Substitutions in an antibody Fv against a chitin-binding type-3 domain-containing protein

Target, a chitin-binding type-3 domain-containing protein from Pseudomonadota (possibly a single domain): MNLEELIAKTCVIGVSYFDTNGELMKQTQFAGQVLKVDAELGITVQLRHTDTSVQQADFIVPPNLDAWFKAPPGHYKHAPSGVDMENPDYLVTWNVYRTQENKPEGQHEWWEWVPNTERPQVGQDAGAG

Starting Fv (chains numbered sequentially; H: heavy, L: light, target residues unprefixed): VH: QVQLVQSGAEVKKPGASVKVSCKASGYTFTRYIINWVRQATGQGLEWMGWMYSGLDYTGYAQKFQGRVTMTRNTSISTAYMELSSLRSEDTAVYYCARADARRPFSPTSGFDVWGQGTTVTVSS VL: QSVLTQPPSVSAAPGQKVTISCSGSSSLFRFDDVYWYQQLPGTAPKLLIYSNDKRASGIPDRFSGSKSGTSATLGITGLQTGDEADYYCGTSDIFRQGDPVFGGGTKLTVL

The two are predicted to dock like this:
């Protein structure tokens, strides 16, 4: 699979955020459709939220396909996150770590994105927290 | 050394458009993000959007979606912000500001260089 | 809409110290760094503090920052008349991939 094959595909995205001690701080979920891909800037997803009054900018994830899993057929729903998607093409999971490195401006990565290679838990009612 | 220099003041009528330029020098323009922030007289800072200087990718604040366009010309290291359908409430000083241009999925560390500001006055 | 709250004004005499607060939700302050900007009259904002407590290049050590719980604080010691300015806190909301959020600003008067 290459990046271009993701264009127009649907996905449910799960992101887990960790502090500098490796402690889980928050988990978020999104549903959407891939708009475009770029090997440097990543994969752009147009988000869908069940509450149309909620504003969501496009969401961009790294261009690493290791985070992408073909979704089993089904109805993926997580009400707190506004996720409600029938038969998405992919489930996508990322672990995001707060970094501690002090480097010159323009050279420091404040957050490190690591693909989660374990079986995804997105589309379930998992508290935001 | 590192600086952002903006175009001069503008006076516009309601319904017109304005295009403010922001010329960068002293650093590699394409490796950073340009943000646009405005400030009405006696008011706080209001973020309008960001633009990657090296790629055709932007993000606009919802309030300005449909009225703002952010572009750049990399050969002259210049960013532009165009605001259309102007109204009196758009009277403000408009700033460009540089941010760390890692990748969109790695947020920036604040705005370390600001332009001097461009006053836009919208009056009938 | 601003989720960061600052007092509208503070004042102190030359040579003294002052603190300026910035209040936000606990979820915002657990995840996002706080930045401080100084805006002298008639000028553009200037970055003072980044990453909660780190001074930007060229900023003297009488300026300091801290963050705890639901609050961040800018501290200024040895006040000078040239410190009279508006001060803004801000964050880069990681959950919106870095969209900036600004406080309403605090006017510092040096009496």
């Amino acid at each position: 699979m290459n990046l271009e094959e993701l264009i127009a595909k649907t996905c449910v995205i799960g992101v887990s955020y960790f502090d500098t001690n490796g402690e889980l701080m928050k988990q978020t979920q999104f549903a959407g459709q891939v708009l475009k891909v770029d090997a440097e800037l990543g994969i752009t997803v147009q988000l869908r939220h069940t509450d149309t009054s909620v504003q969501q900018a496009d969401f961009i994830v790294p261009p690493n396909l290791d985070a992408w899993f073909k979704a089993p057929p089904g109805h993926y729903k997580h009400a707190p996150s506004g996720v409600d998607m029938e038969n998405p093409d992919y489930l996508v999971t990322w672990n995001v770590y707060r970094t501690q490195e002090n480097k010159p401006e323009g050279q420091h990565e404040w957050w490190e994105w690591v693909p989660n290679t374990e079986r995804p838990q997105v589309g379930q009612d998992a508290g935001a927290g | 050394q590192v600086q952002l220099v903006q175009s001069g003041a503008e006076v516009k009528k309601p319904g017109a458009s304005v295009k403010v330029s922001c010329k960068a020098s002293g650093y590699t323009f394409t490796r950073y993000i340009i943000n646009w922030v405005r400030q009405a007289t006696g008011q706080g800072l209001e973020w309008m959007g960001w633009m990657y200087s090296g790629l055709d990718y932007t993000g606009y604040a919802q309030k300005f979606q449909g009225r703002v366009t952010m572009t750049r010309n990399t050969s002259i290291s210049t960013a532009y912000m165009e605001l259309s359908s102007l109204r009196s409430e758009d009277t403000a000083v408009y700033y460009c500001a540089r941010a760390d241009a890692r990748r969109p999925f790695s947020p920036t560390s604040g705005f370390d260089v600001w332009g001097q500001g461009t006053t836009v006055t919208v009056s009938s | 809409q601003s989720v960061l709250t600052q007092p509208p004004s503070v004042s102190a005499a030359p040579g003294q110290k002052v603190t300026i607060s910035c209040s936000g939700s606990s979820s915002l302050f657990r995840f996002d760094d706080v930045y401080w900007y100084q805006q002298l009259p008639g000028t553009a904002p200037k970055l003072l503090i980044y990453s909660n407590d780190k001074r930007a290049s060229g900023i003297p050590d009488r300026f300091s920052g801290s963050k705890s719980g639901t609050s961040a604080t800018l501290g200024i010691t040895g006040l000078q008349t040239g410190d009279e300015a508006d001060y803004y806190c801000g964050t880069s909301d990681i959950f919106r991939q870095g969209d900036p959020v600004f406080g309403g600003g605090t006017k510092l008067t040096v009496l």

All structures and binding outcomes here were computational predictions, and none came from an assay.

1. In the starting Fv, H:D100P reduced predicted binding. H:Asp100, in CDR-H3, had rested against the target's Gly106, whereas the proline variant could not be placed on the target with confidence. Proline restricts the backbone and may have disfavored the bound loop shape in this particular sequence, but there was no reliable structure to check that against. The starting design remained the parent.

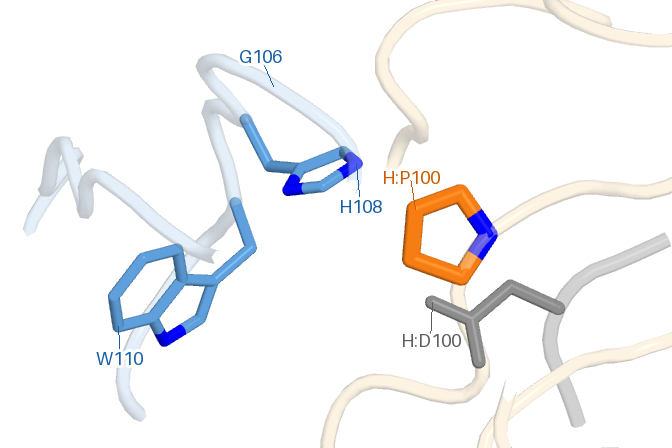
H:D100P near target Gly106, His108 and Trp110, with the old side chain in gray, the new one in orange and target residues in blue. Dashes in these pictures mark polar contacts in a single prediction; the text counts only contacts that most of the models share.

2. L:Y50D versus the parent: the predicted advantage went to the parent. The framework residue L:Tyr50 had packed against the target's Trp110, and with aspartate there the model found no convincing binding arrangement. A short, charged side chain was probably a poor replacement for an aromatic ring beside an indole.

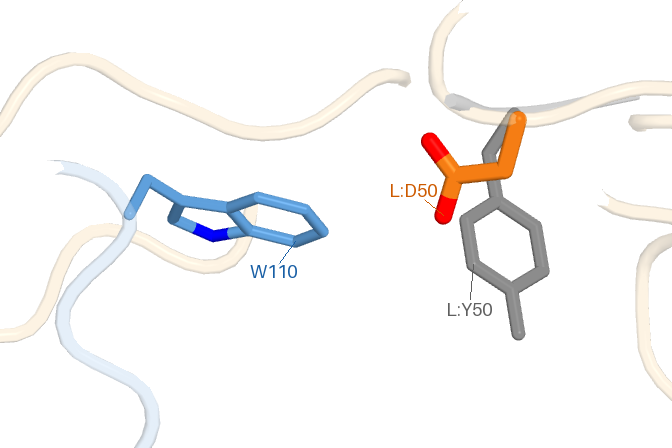
L:Y50D beside target Trp110.

3. If I had to sum up the prediction for H:R102D in a word, it would be worse. H:Arg102 in CDR-H3 had only grazed the target's His108, which hardly explained why the variant lacked a dependable pose. One possibility was that reversing the charge caused repulsion from this stretch of the target, which carries Glu105 and Glu109.

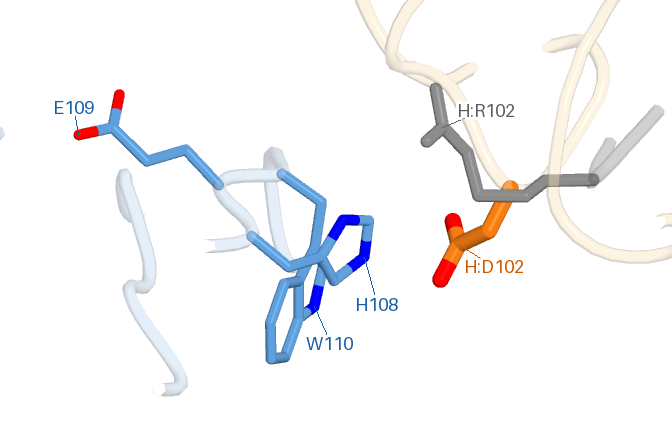
H:R102D with target His108, Glu109 and Trp110.

4. In this binder, L:Q97P weakened modelled binding. L:Gln97 in CDR-L3 had lain against the target's Phe59 and Ile60 and hydrogen-bonded to the Ile60 backbone. The variant's placement was uncertain. Proline has neither glutamine's reach nor its side-chain amide, so it likely could not engage that strand in the same way, and it may also have bent the loop.

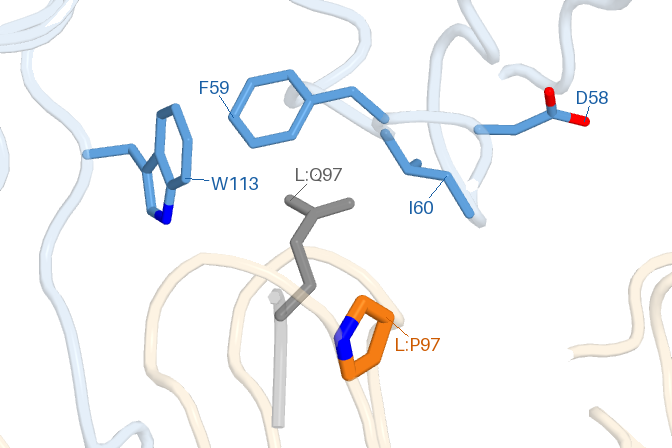
L:Q97P with target Asp58, Phe59, Ile60 and Trp113.

5. Between L:Y50G and the parent, computed binding favored the parent. Glycine removed the ring that had met the target's Trp110, and no trustworthy complex emerged. Since an uncharged replacement lost as aspartate had, the missing aromatic surface seemed a better common explanation than charge alone.

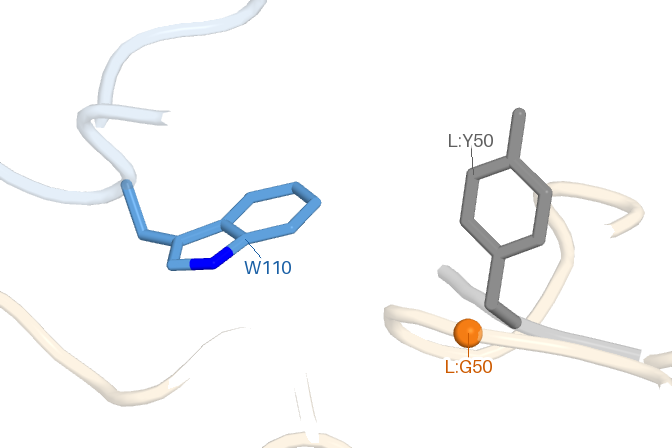
L:Y50G beside target Trp110.

6. In a word, the prediction for H:F105W was better. H:Phe105 in CDR-H3 had sat among the target's Leu41, Ile60, Val61, Pro62, Pro63 and Trp113, with its backbone hydrogen-bonded to Trp113. Tryptophan kept that bond and most of those neighbors, exchanging Leu41 for Gly42, while L:Gln97 lost its packing against Ile60. The larger ring plausibly filled this hydrophobic patch more completely. This variant became the parent.

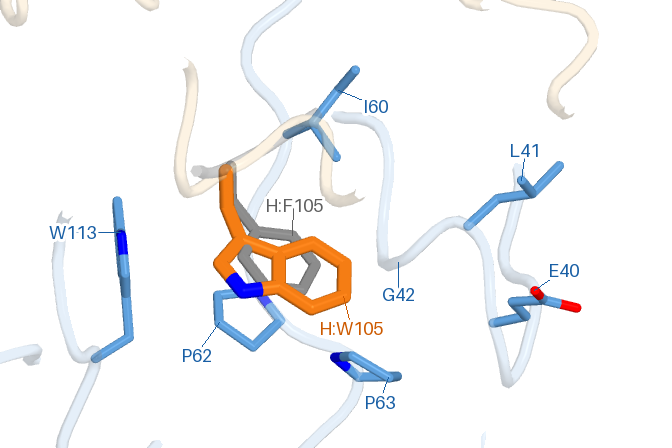
H:F105W among target Leu41, Gly42, Ile60, Pro62, Pro63 and Trp113.

7. On that background, L:F31Y boosted predicted binding. In the parent, L:Phe31 of CDR-L1 touched the target's Met25. Tyrosine reached both Met25 and Lys26, and nearby L:Leu28 also came into contact with Lys26. Keeping the ring while adding a polar tip may have suited a surface where methionine adjoins lysine, although no new hydrogen bond appeared in this model. The substitution was carried forward.

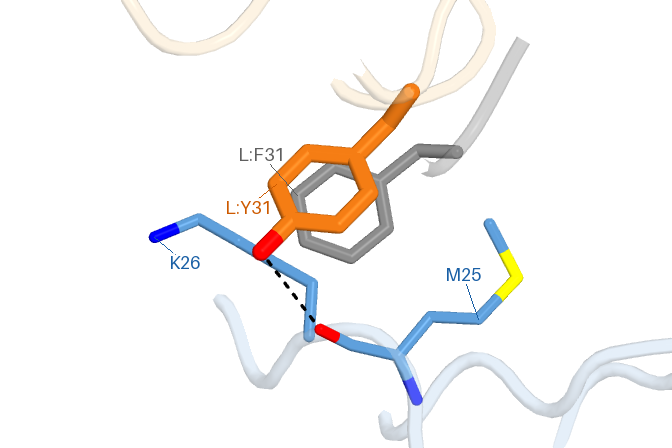
L:F31Y with target Met25 and Lys26.

8. H:S109N versus the parent came out as a predicted tie. Serine and asparagine at this CDR-H3 position both lay against the target's Trp110. The amide found no additional partner, suggesting that either small polar residue would serve here. The parent kept its serine.

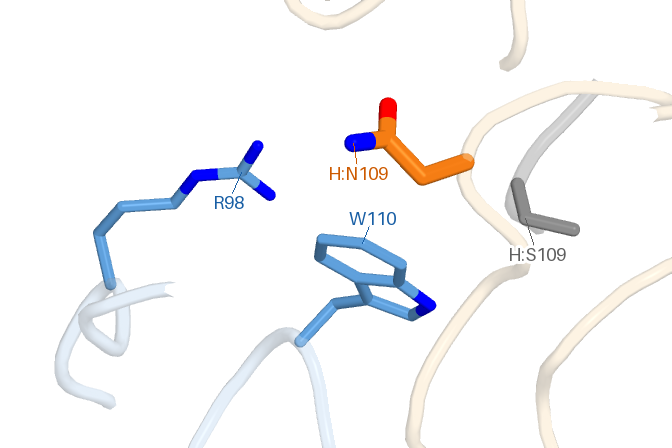
H:S109N near target Arg98 and Trp110.

9. My one-word summary of the prediction for H:D100P, now made alongside H:F105W and L:F31Y, would be better. In this parent the aspartate only brushed the target's Gly106 and Trp110, whereas proline settled against Gly106. Along CDR-H3, H:Arg102 gained a salt bridge to Glu105, H:Ser109 a hydrogen bond to the same glutamate, and H:Pro107 contact with Trp111. Meanwhile H:Tyr32 left Gly106, and L:Ser51 lost its hydrogen bond to Arg98. The identical substitution had lost in variant 1, so its effect depended on the background. Perhaps stiffening the loop paid off only once the aromatic substitutions had adjusted how the Fv sat. This became the new parent.

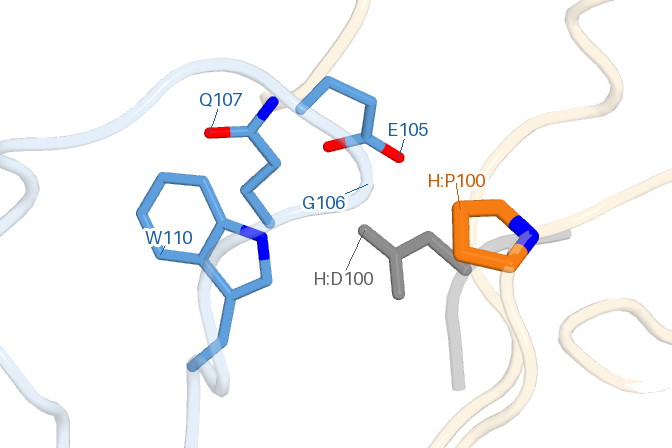
H:D100P with target Glu105, Gly106, Gln107 and Trp110.

10. In this binder, L:F95V did not appreciably alter predicted binding. L:Phe95 in CDR-L3 had covered the target's Tyr17, Lys26 and Thr28, and valine retained only Tyr17. That suggested the ring's extra reach contributed little as long as a hydrophobic side chain still met Tyr17. Phenylalanine stayed.

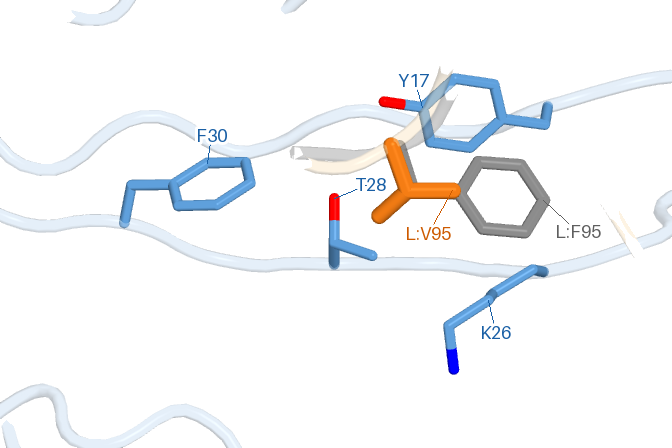
L:F95V with target Tyr17, Lys26, Thr28 and Phe30.

11. L:Y31V versus the parent: advantage to the parent in computed binding. By now L:Tyr31 both packed against the target's Met25 and hydrogen-bonded to its backbone. Valine touched Met25 and Trp111 but lacked that bond, and the links from H:Arg102 and H:Ser109 to Glu105 disappeared as well. Tyrosine had thus beaten both phenylalanine and valine, which pointed to the value of a hydroxyl held at the end of a ring. It was retained.

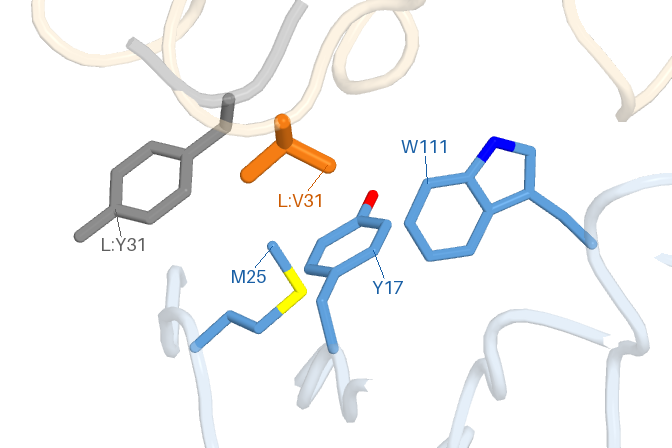
L:Y31V with target Tyr17, Met25 and Trp111.

12. The word for the predicted effect of L:L28D was neutral. L:Leu28 in CDR-L1 had leaned on the target's Lys26, and aspartate formed a salt bridge with it instead, while H:Ser109 lost its hydrogen bond to Glu105. Charged groups pay to shed water when they pair, so the bridge may only have offset what was given up. The parent was unchanged.

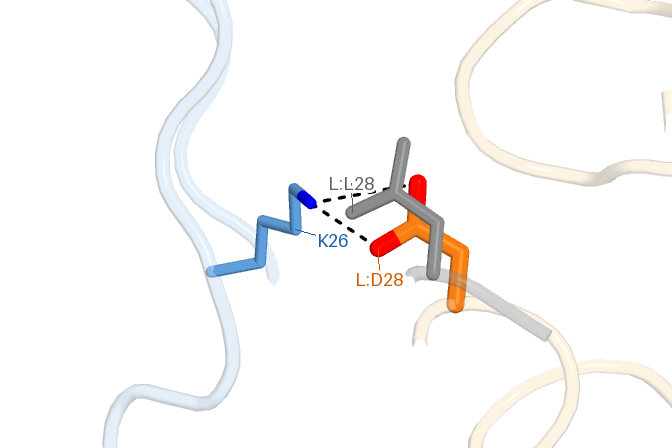
L:L28D beside target Lys26.

13. In this Fv, H:S106N strengthened modelled binding. H:Ser106 in CDR-H3 had hydrogen-bonded to the target's Glu109. Asparagine preserved that interaction and added hydrogen bonds to Trp113 and the backbone of Trp111, while H:Arg103 gained packing against Glu109. An amide reaches farther than a serine hydroxyl and has separate donor and acceptor groups, which probably let it span these partners. The variant took over as parent.

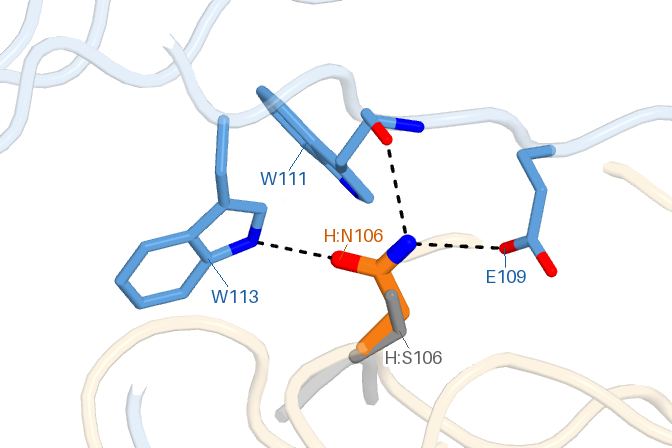
H:S106N with target Glu109, Trp111 and Trp113.

14. Setting H:N106D against the parent gave the predicted advantage to the parent. Aspartate held the hydrogen bond to the target's Trp113 but lost those to Glu109 and the Trp111 backbone. The Fv shifted, with H:Pro100 leaving Gly106 and H:Arg102 losing its bond to the His108 backbone and its packing on Glu109. Unlike serine and asparagine, a charged aspartate side chain cannot donate a hydrogen bond, and it likely repelled Glu109 too. Asparagine was kept.

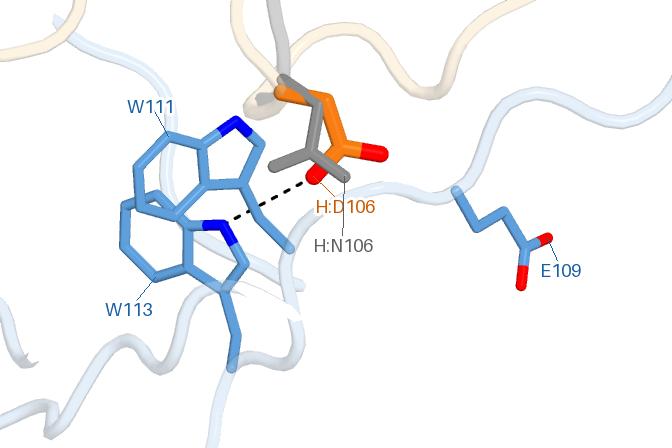
H:N106D with target Glu109, Trp111 and Trp113.

15. Put in a word, the computed outcome of H:P100Q was worse. Glutamine traded proline's contact with the target's Gly106 for packing against Trp110 and a main-chain hydrogen bond with the Gln107 backbone. The binding geometry moved, restoring the contacts of H:Tyr32 with Gly106 and L:Ser51 with Arg98, but bringing H:Asp112 close to the similarly charged Glu105. H:Leu55 also parted from Glu40, and H:Arg102 lost its His108 backbone bond and Glu109 packing. I would infer that proline had been holding this parent's loop in a shape worth more than the new contacts. Proline stayed.

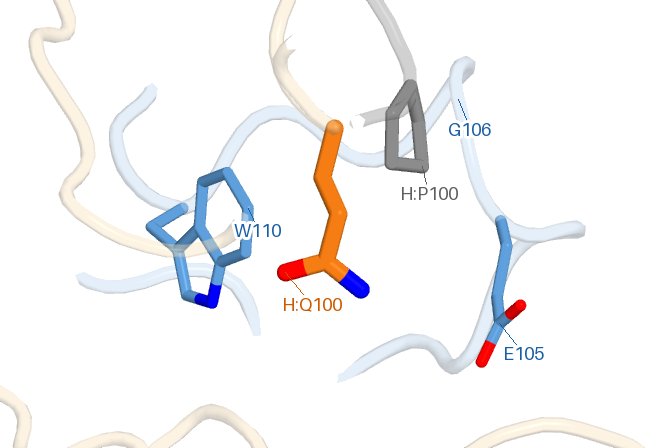
H:P100Q with target Glu105, Gly106 and Trp110.

The best design overall was variant 13, combining H:D100P, H:F105W, H:S106N and L:F31Y. Its predicted binding was far better than that of the starting Fv, and its interface was modelled with confidence.

Final sequence: VH: QVQLVQSGAEVKKPGASVKVSCKASGYTFTRYIINWVRQATGQGLEWMGWMYSGLDYTGYAQKFQGRVTMTRNTSISTAYMELSSLRSEDTAVYYCARAPARRPWNPTSGFDVWGQGTTVTVSS VL: QSVLTQPPSVSAAPGQKVTISCSGSSSLFRYDDVYWYQQLPGTAPKLLIYSNDKRASGIPDRFSGSKSGTSATLGITGLQTGDEADYYCGTSDIFRQGDPVFGGGTKLTVL

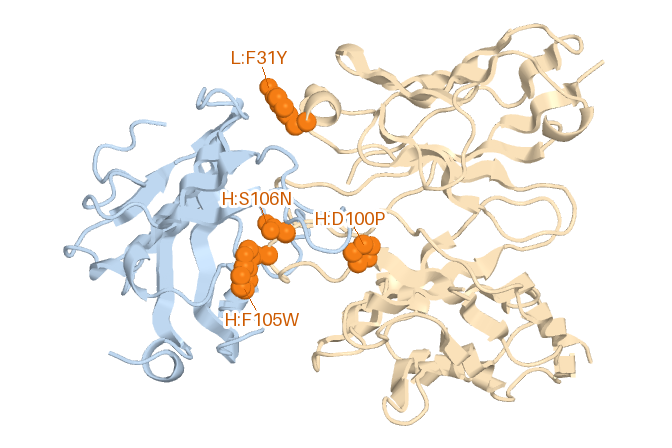
The whole final complex, with the target in pale blue, the Fv in pale orange and the side chains that differ from the start as orange spheres.

Against this target, the predictions favored an interface built around CDR-H3. They preferred a large aromatic, H:Trp105, against the target's Leu41, Ile60 to Pro63 and Trp113, with a neutral donor and acceptor, H:Asn106, linking Glu109, Trp111 and Trp113. Positively charged H:Arg102 suited the acidic loop around Glu105. H:Pro100 was favored beside Gly106, but only after H:Trp105 and L:Tyr31 were in place.

On the light chain, the predictions favored L:Tyr31 against the target's Met25, an aromatic at L:Tyr50 (beside Trp110 at first and Glu105 in the final model), and the amide of L:Gln97 at the Ile60 backbone. There was more latitude at H:Ser109, L:Phe95 and L:Leu28, although each was tested with only one alternative. The changes to avoid, on these predictions, were aspartate in place of H:Arg102 or H:Asn106, removal of the ring from L:Tyr31 or L:Tyr50, proline in place of L:Gln97, and glutamine in place of an established H:Pro100.